A tryptophan, perched in a helix beside two tyrosines, marks this site on the target, an NAD-dependent DNA ligase adenylation domain-containing protein from Gammaproteobacteria. The binder is an antibody Fv.

Target: MPNDAGSPVELIRRRRAQMLIHSYLYYWMGVTIVSDHQWQDWANELRDLQQQHPAPVGFYDEEFKDWTGDTGMHLPRDPWVMSKAQYIQRLFEMRN

Starting design: VH: QITLKESGPTLVKPTQTLTLTCTFSGFSLSTDWGRVSWIRQPPGKALEWLASINVTDVKFYNPSLKSRLTVTKDTSKNQVVLTMTNMDPVDTATYYCARKHRTKIDYWGQGTLVTVSS VL: DIQMTQSPSSLSTSVGDRVTITCRASQDVSDILAWYQQKPGKAPKLLIYDATSLQSGVASRFSGSGSGTDFTFTISSLQPEDVATYFCQQLAYKPLTFGQGTKLEIK

Every structure and binding outcome here is computed rather than measured. Numbering runs sequentially along each chain. Binder residues are marked VH or VL, and all others belong to the target. Each candidate is built on and compared with the working design, the best so far.

Problem: Should VH Thr56→Leu/VL Lys94→Ala be a priority when choosing binders to make?

Solution: Yes, predicted binding rises, and this becomes the working design. In CDR-H2, leucine meets the same Tyr27, Trp28 and Met73 as threonine, and may suit their greasy surface better. In CDR-L3, alanine gives up lysine's hydrogen bond to the Met29 backbone and only grazes Gly30. Neither substitution can be credited alone.

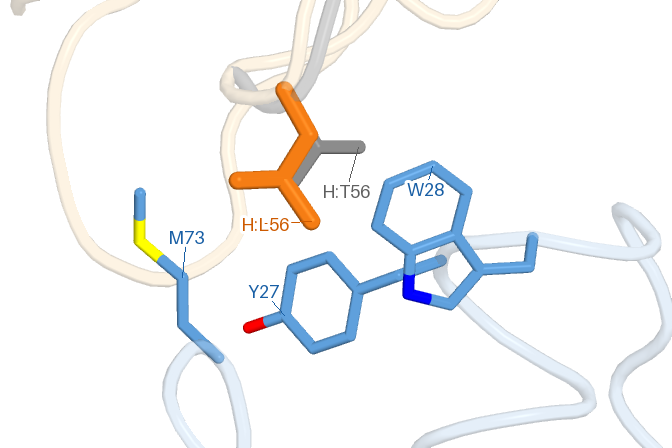
VH Thr56→Leu, with the old side chain gray, the new one orange, and target Tyr27, Trp28 and Met73 blue. The close-ups each come from a single predicted structure, whose polar contacts are dashed; the text follows the consensus of the predictions, so the two can differ.

Problem: Would you expect VH Lys100→Arg to loosen the binder's hold?

Solution: No, the modelled hold tightens, and the substitution is kept. This CDR-H3 lysine only brushes Tyr26 and Thr32, whereas arginine hydrogen-bonds to Thr32, probably helped by its longer reach and extra donors.

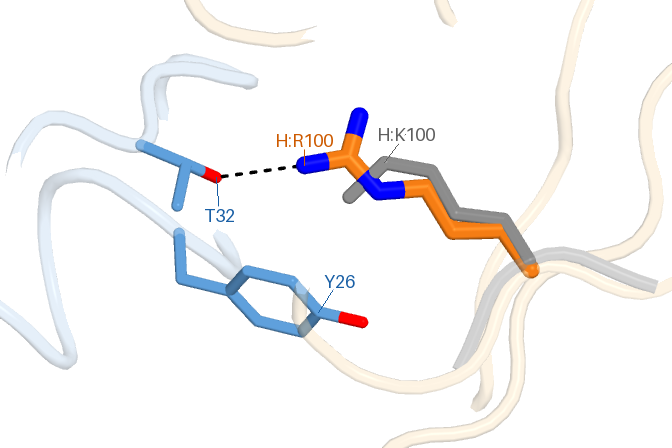
VH Lys100→Arg beside target Tyr26 and Thr32.

Problem: Does VH Asn54→Trp make the binder stick better?

Solution: No, predicted binding is far worse. This CDR-H2 asparagine hydrogen-bonds to the Tyr27 backbone. Tryptophan instead lies against Tyr26 and Tyr27, while VH Asp32 and VH Trp33 lose their backbone hydrogen bonds to those tyrosines, suggesting that the ring crowds CDR-H1.

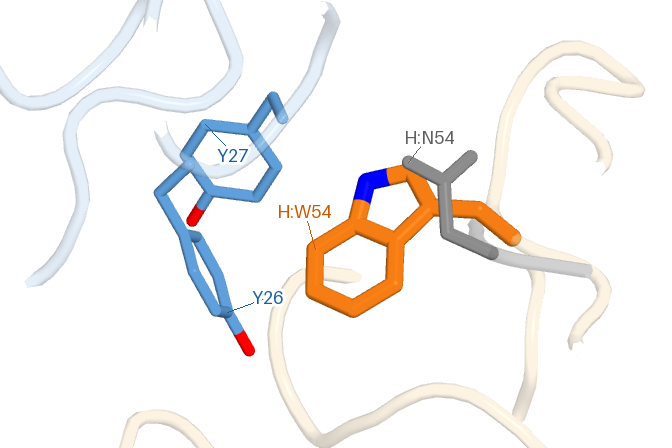
VH Asn54→Trp beside target Tyr26 and Tyr27.

Problem: How does VH Asn54→Ile/VH Val58→Met alter the interaction?

Solution: The computed interaction is greatly diminished. Methionine rests on Trp28 as valine does, while isoleucine touches Tyr27 but cannot hydrogen-bond to its backbone. That missing bond is the likelier cause, though the two effects are not separated.

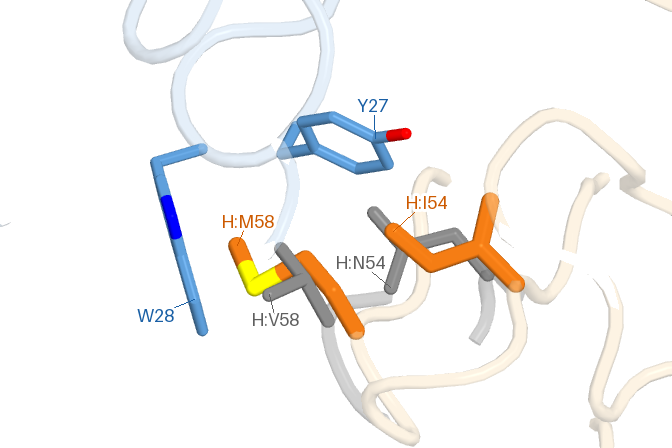
VH Asn54→Ile/VH Val58→Met with target Tyr27 and Trp28.

Problem: Is VH Thr31→Asn/VH Val55→Tyr tolerated without loss of affinity?

Solution: No, predicted affinity drops sharply. Asparagine makes fuller contact with Met73, and tyrosine keeps valine's partners while adding a hydrogen bond to the Met73 backbone. However, VH Asp32 loses its bond to Tyr27 and VH Leu56 leaves Met73, so fitting the larger ring may cost more than it earns.

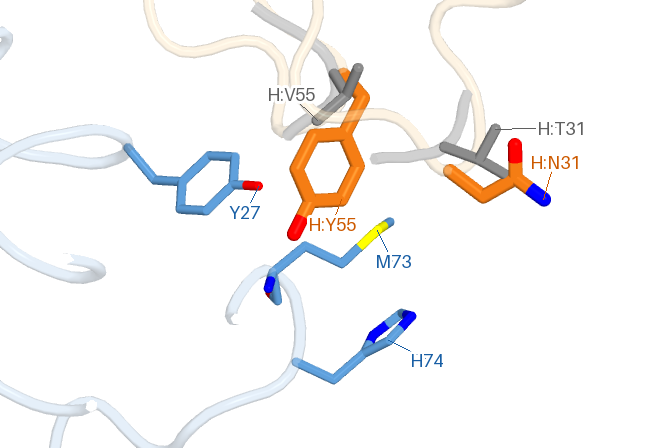
VH Thr31→Asn/VH Val55→Tyr with target Tyr27, Met73 and His74.

Problem: Does VH Asn54→Asp deserve priority?

Solution: No, predicted binding falls steeply. The complex cannot be modelled reliably, so its contacts are unknown. Aspartate matches asparagine in size but is charged and lacks the amide donor, which may be what the Tyr27 backbone needs.

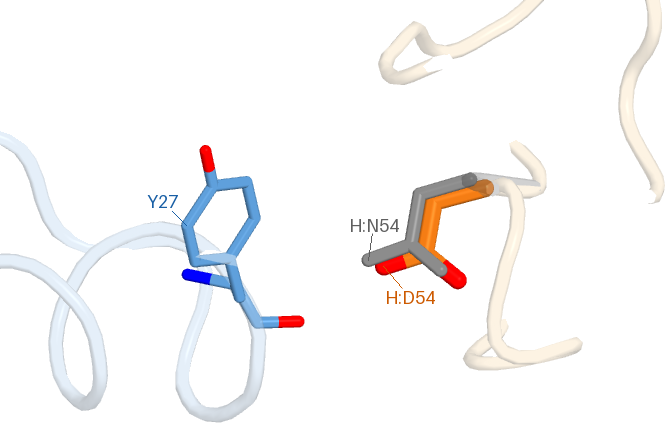
VH Asn54→Asp near target Tyr27.

Problem: Would VH Val58→Trp/VL Asp50→Tyr loosen the grip on the target?

Solution: Yes, the predicted grip is far looser. In the working design, valine sits against Trp28, and the CDR-L2 aspartate touches Ser35 and hydrogen-bonds to the Asp36 backbone. Either aromatic replacement could be too bulky, but no trustworthy arrangement emerges to explain the loss.

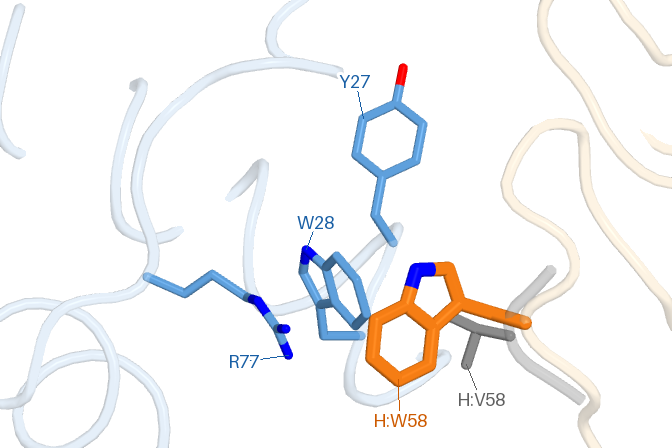
VH Val58→Trp laid onto the earlier design's pose, with target Tyr27, Trp28 and Arg77.

Problem: Does the binder stick better with VH Arg102→Asn?

Solution: No, it is expected to bind much worse. This CDR-H3 arginine forms a salt bridge with Asp36, hydrogen-bonds to Gln40 and leans on Trp39. Asparagine keeps the backbone bond to Tyr26 and hydrogen-bonds to Asp36, but has no charge for the salt bridge and apparently too little reach for the rest.

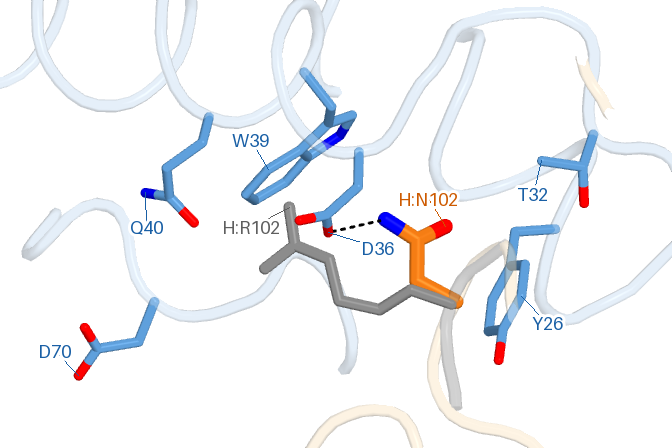
VH Arg102→Asn among target Tyr26, Asp36, Trp39 and Gln40.

Problem: What does VH Phe60→Asp do to the interaction?

Solution: It weakens the modelled interaction. The CDR-H2 phenylalanine covers Trp28, Met29 and Gly30, while aspartate scarcely reaches Gly30. A small, charged group seems a poor match for this nonpolar patch.

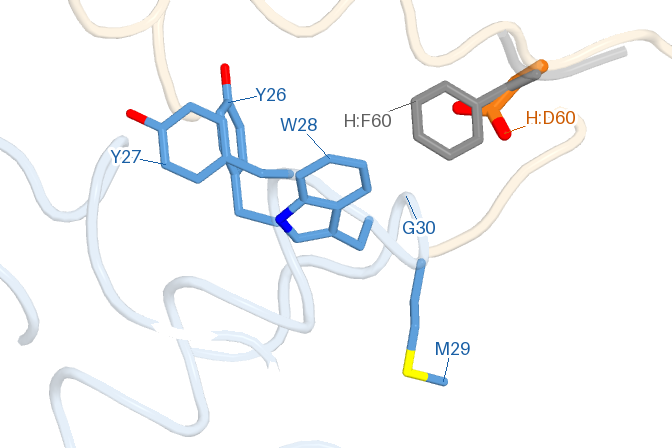
VH Phe60→Asp facing target Trp28, Met29 and Gly30.

Problem: Can the binder take VL Ser30→Asp without losing affinity?

Solution: No, computed affinity falls. The CDR-L1 serine nestles against Ile33 and hydrogen-bonds to its backbone. Aspartate only skims Ile33 and Phe92, and its charge may be unwelcome beside these hydrophobic residues.

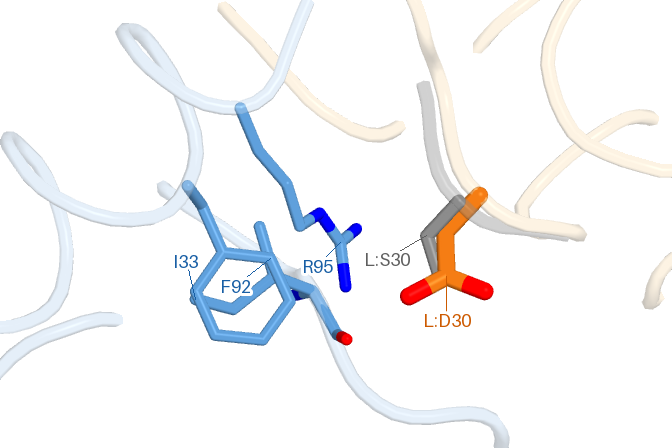
VL Ser30→Asp with target Ile33, Phe92 and Arg95.

Problem: Should VH Thr31→Leu/VH His101→Trp/VL Ser30→Val move up the queue?

Solution: There is no particular reason, as predicted binding is about the same. Both VH positions stay marginal, near Met73 and Tyr26 respectively. Valine loses serine's hydrogen bond but touches both Ile33 and Phe92, so nonpolar contact may compensate.

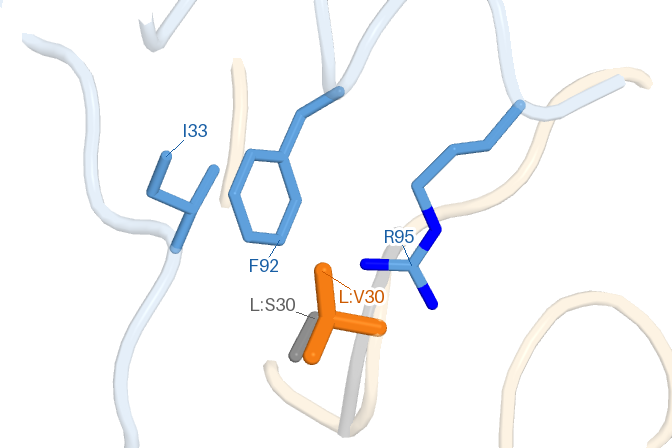
VL Ser30→Val with target Ile33, Phe92 and Arg95.

Problem: Would you expect a looser hold from VL Asp28→Asn?

Solution: No, the predicted hold is essentially unchanged. This CDR-L1 position exchanges a salt bridge with Arg95 for contact with Phe92 and Asn96, which suggests its charge is dispensable.

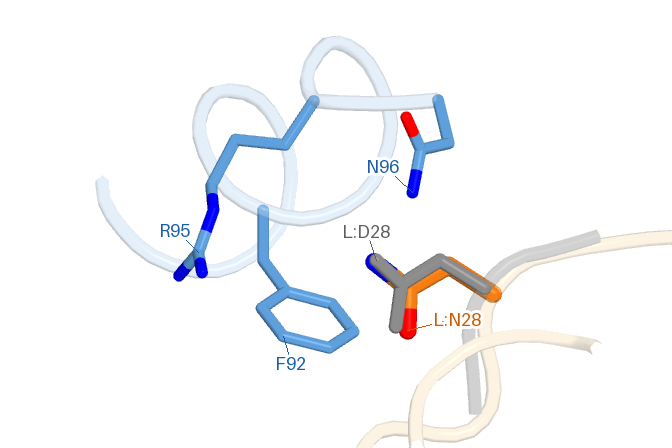
VL Asp28→Asn beside target Phe92, Arg95 and Asn96.

Problem: Does VL Leu91→Asp help the binder stick?

Solution: No, computed binding stays roughly where it was. Both side chains make only glancing contact with Thr32 from CDR-L3, which probably explains why so different a chemistry matters so little.

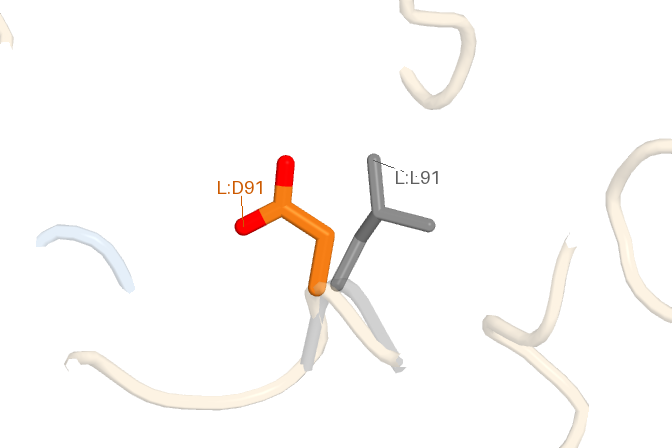
VL Leu91→Asp, with no target residue close enough to draw.

Problem: How does VH Asn54→Met change the interaction?

Solution: The predicted interaction is much weaker. Methionine settles against Tyr26 and Tyr27 without the bond to the Tyr27 backbone. Aromatic, branched, acidic and flexible replacements all appear in far poorer candidates, pointing to a need for the amide itself.

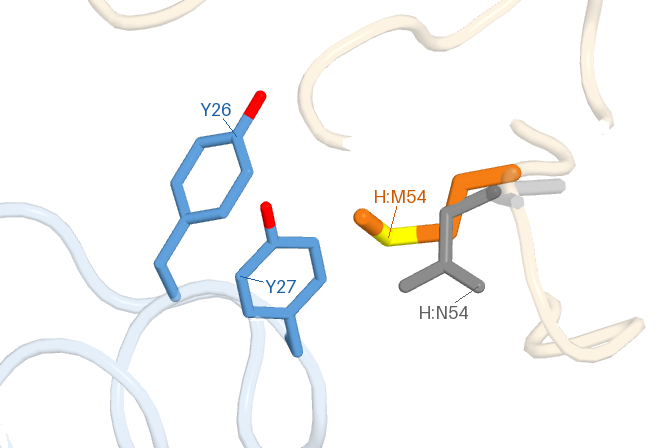
VH Asn54→Met beside target Tyr26 and Tyr27.

Problem: Is affinity preserved with VH Trp33→Tyr/VH His101→Tyr/VL Leu91→Ile?

Solution: No, modelled affinity declines. The CDR-H1 tryptophan touches Tyr26, Trp39 and Thr71 and hydrogen-bonds to the Asp70 backbone, whereas tyrosine there finds no lasting partner. The other two positions remain peripheral, making the CDR-H1 substitution the likeliest cause.

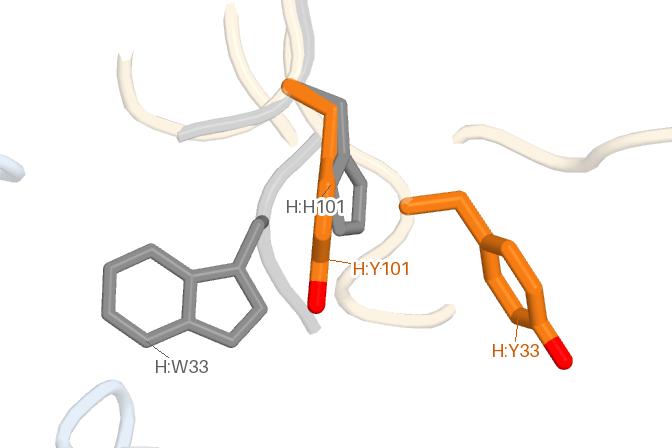
VH Trp33→Tyr/VH His101→Tyr, with the old binder laid onto the new pose and no target residue close enough to draw.

Problem: Is VH Trp33→Asp/VH Arg35→Phe/VL Ser53→Thr worth prioritizing?

Solution: Yes, predicted binding rises, and all three enter the working design. Aspartate gives up tryptophan's contacts with Tyr26, Trp39 and Asp70 but hydrogen-bonds to Tyr27 and Thr71, whose hydroxyls suit a carboxylate. Nearby in CDR-H1, phenylalanine stays against Tyr26 without arginine's bond to its backbone. The CDR-L2 position has no stable contact before or after, while VL Ala94 gains a backbone bond with Gly30. The CDR-H1 pair plausibly drives the gain, but neither is tested alone.

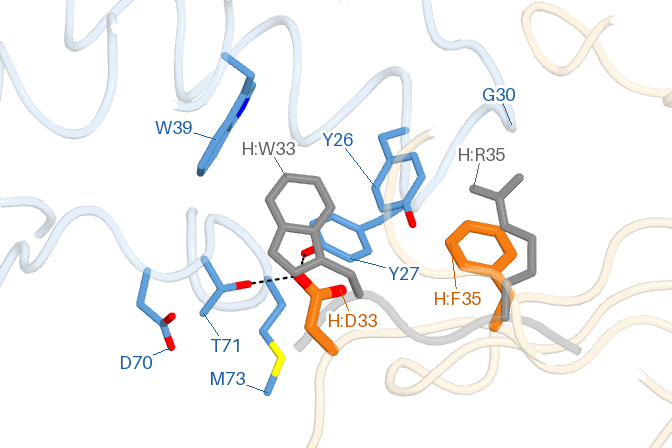
VH Trp33→Asp/VH Arg35→Phe among target Tyr26, Tyr27, Trp39, Asp70 and Thr71.

Problem: Would VL Ala92→Leu loosen the hold?

Solution: No, the computed hold is about the same, and the working design stands. The CDR-L3 backbone still bonds to that of Thr32. Leucine reaches Ile33 and Phe92, but VL Ser30 lets go of Ile33 and VL Asp28 of Phe92, apparently an even trade.

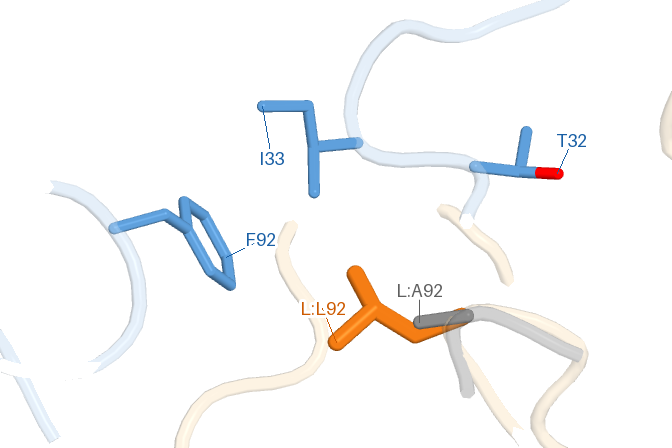
VL Ala92→Leu with target Thr32, Ile33 and Phe92.

Problem: Does VH Leu56→Met/VH Arg100→Thr/VL Ser30→Leu make the binder stick better?

Solution: No, predicted binding is far worse. Methionine keeps Trp28 but swaps Tyr27 for Met73, threonine loses arginine's bond to Thr32, and the VL leucine loses serine's bond to the Ile33 backbone. Since arginine helps on its own, its removal probably contributes.

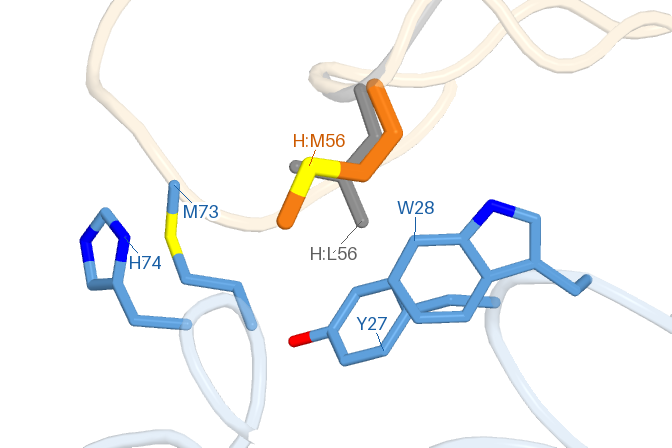
VH Leu56→Met with target Tyr27, Trp28, Met73 and His74.

The best design overall carries VH Trp33→Asp/VH Arg35→Phe/VH Thr56→Leu/VH Lys100→Arg/VL Ser53→Thr/VL Lys94→Ala. It has a confidently modelled interface and is predicted to bind far better than the start.

Final design: VH: QITLKESGPTLVKPTQTLTLTCTFSGFSLSTDDGFVSWIRQPPGKALEWLASINVLDVKFYNPSLKSRLTVTKDTSKNQVVLTMTNMDPVDTATYYCARRHRTKIDYWGQGTLVTVSS VL: DIQMTQSPSSLSTSVGDRVTITCRASQDVSDILAWYQQKPGKAPKLLIYDATTLQSGVASRFSGSGSGTDFTFTISSLQPEDVATYFCQQLAYAPLTFGQGTKLEIK

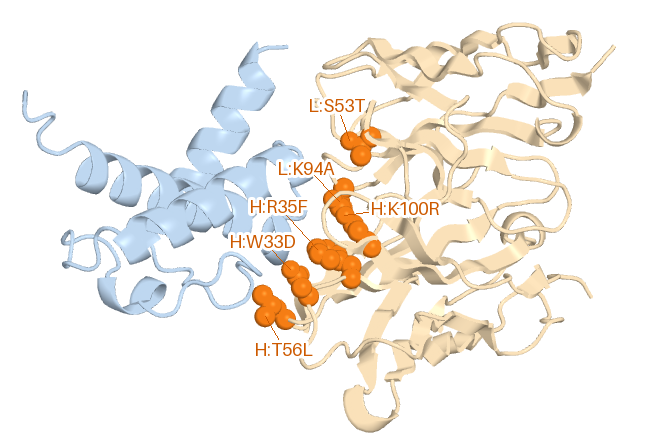
The final complex, with the target pale blue, the binder pale orange, and side chains that differ from the start as orange spheres.

What does this target want? The predictions most clearly favor an amide at VH 54 for the Tyr27 backbone, arginine at VH 102 for Asp36 and Gln40, arginine at VH 100 for Thr32, and an aromatic ring at VH 60 over Trp28 and Met29. With evidence only from combinations, they also favor aspartate at VH 33 for Tyr27 and Thr71, phenylalanine at VH 35 against Tyr26, leucine at VH 56 against Tyr27 and Trp28, and alanine at VL 94.

The predictions leave some freedom at VL 28, VL 91 and VL 92. They argue against replacing VH Asn54 or shortening either CDR-H3 arginine, against aspartate at VH 60 or VL 30, and, more tentatively, against large rings at VH 55, VH 58 or VL 50.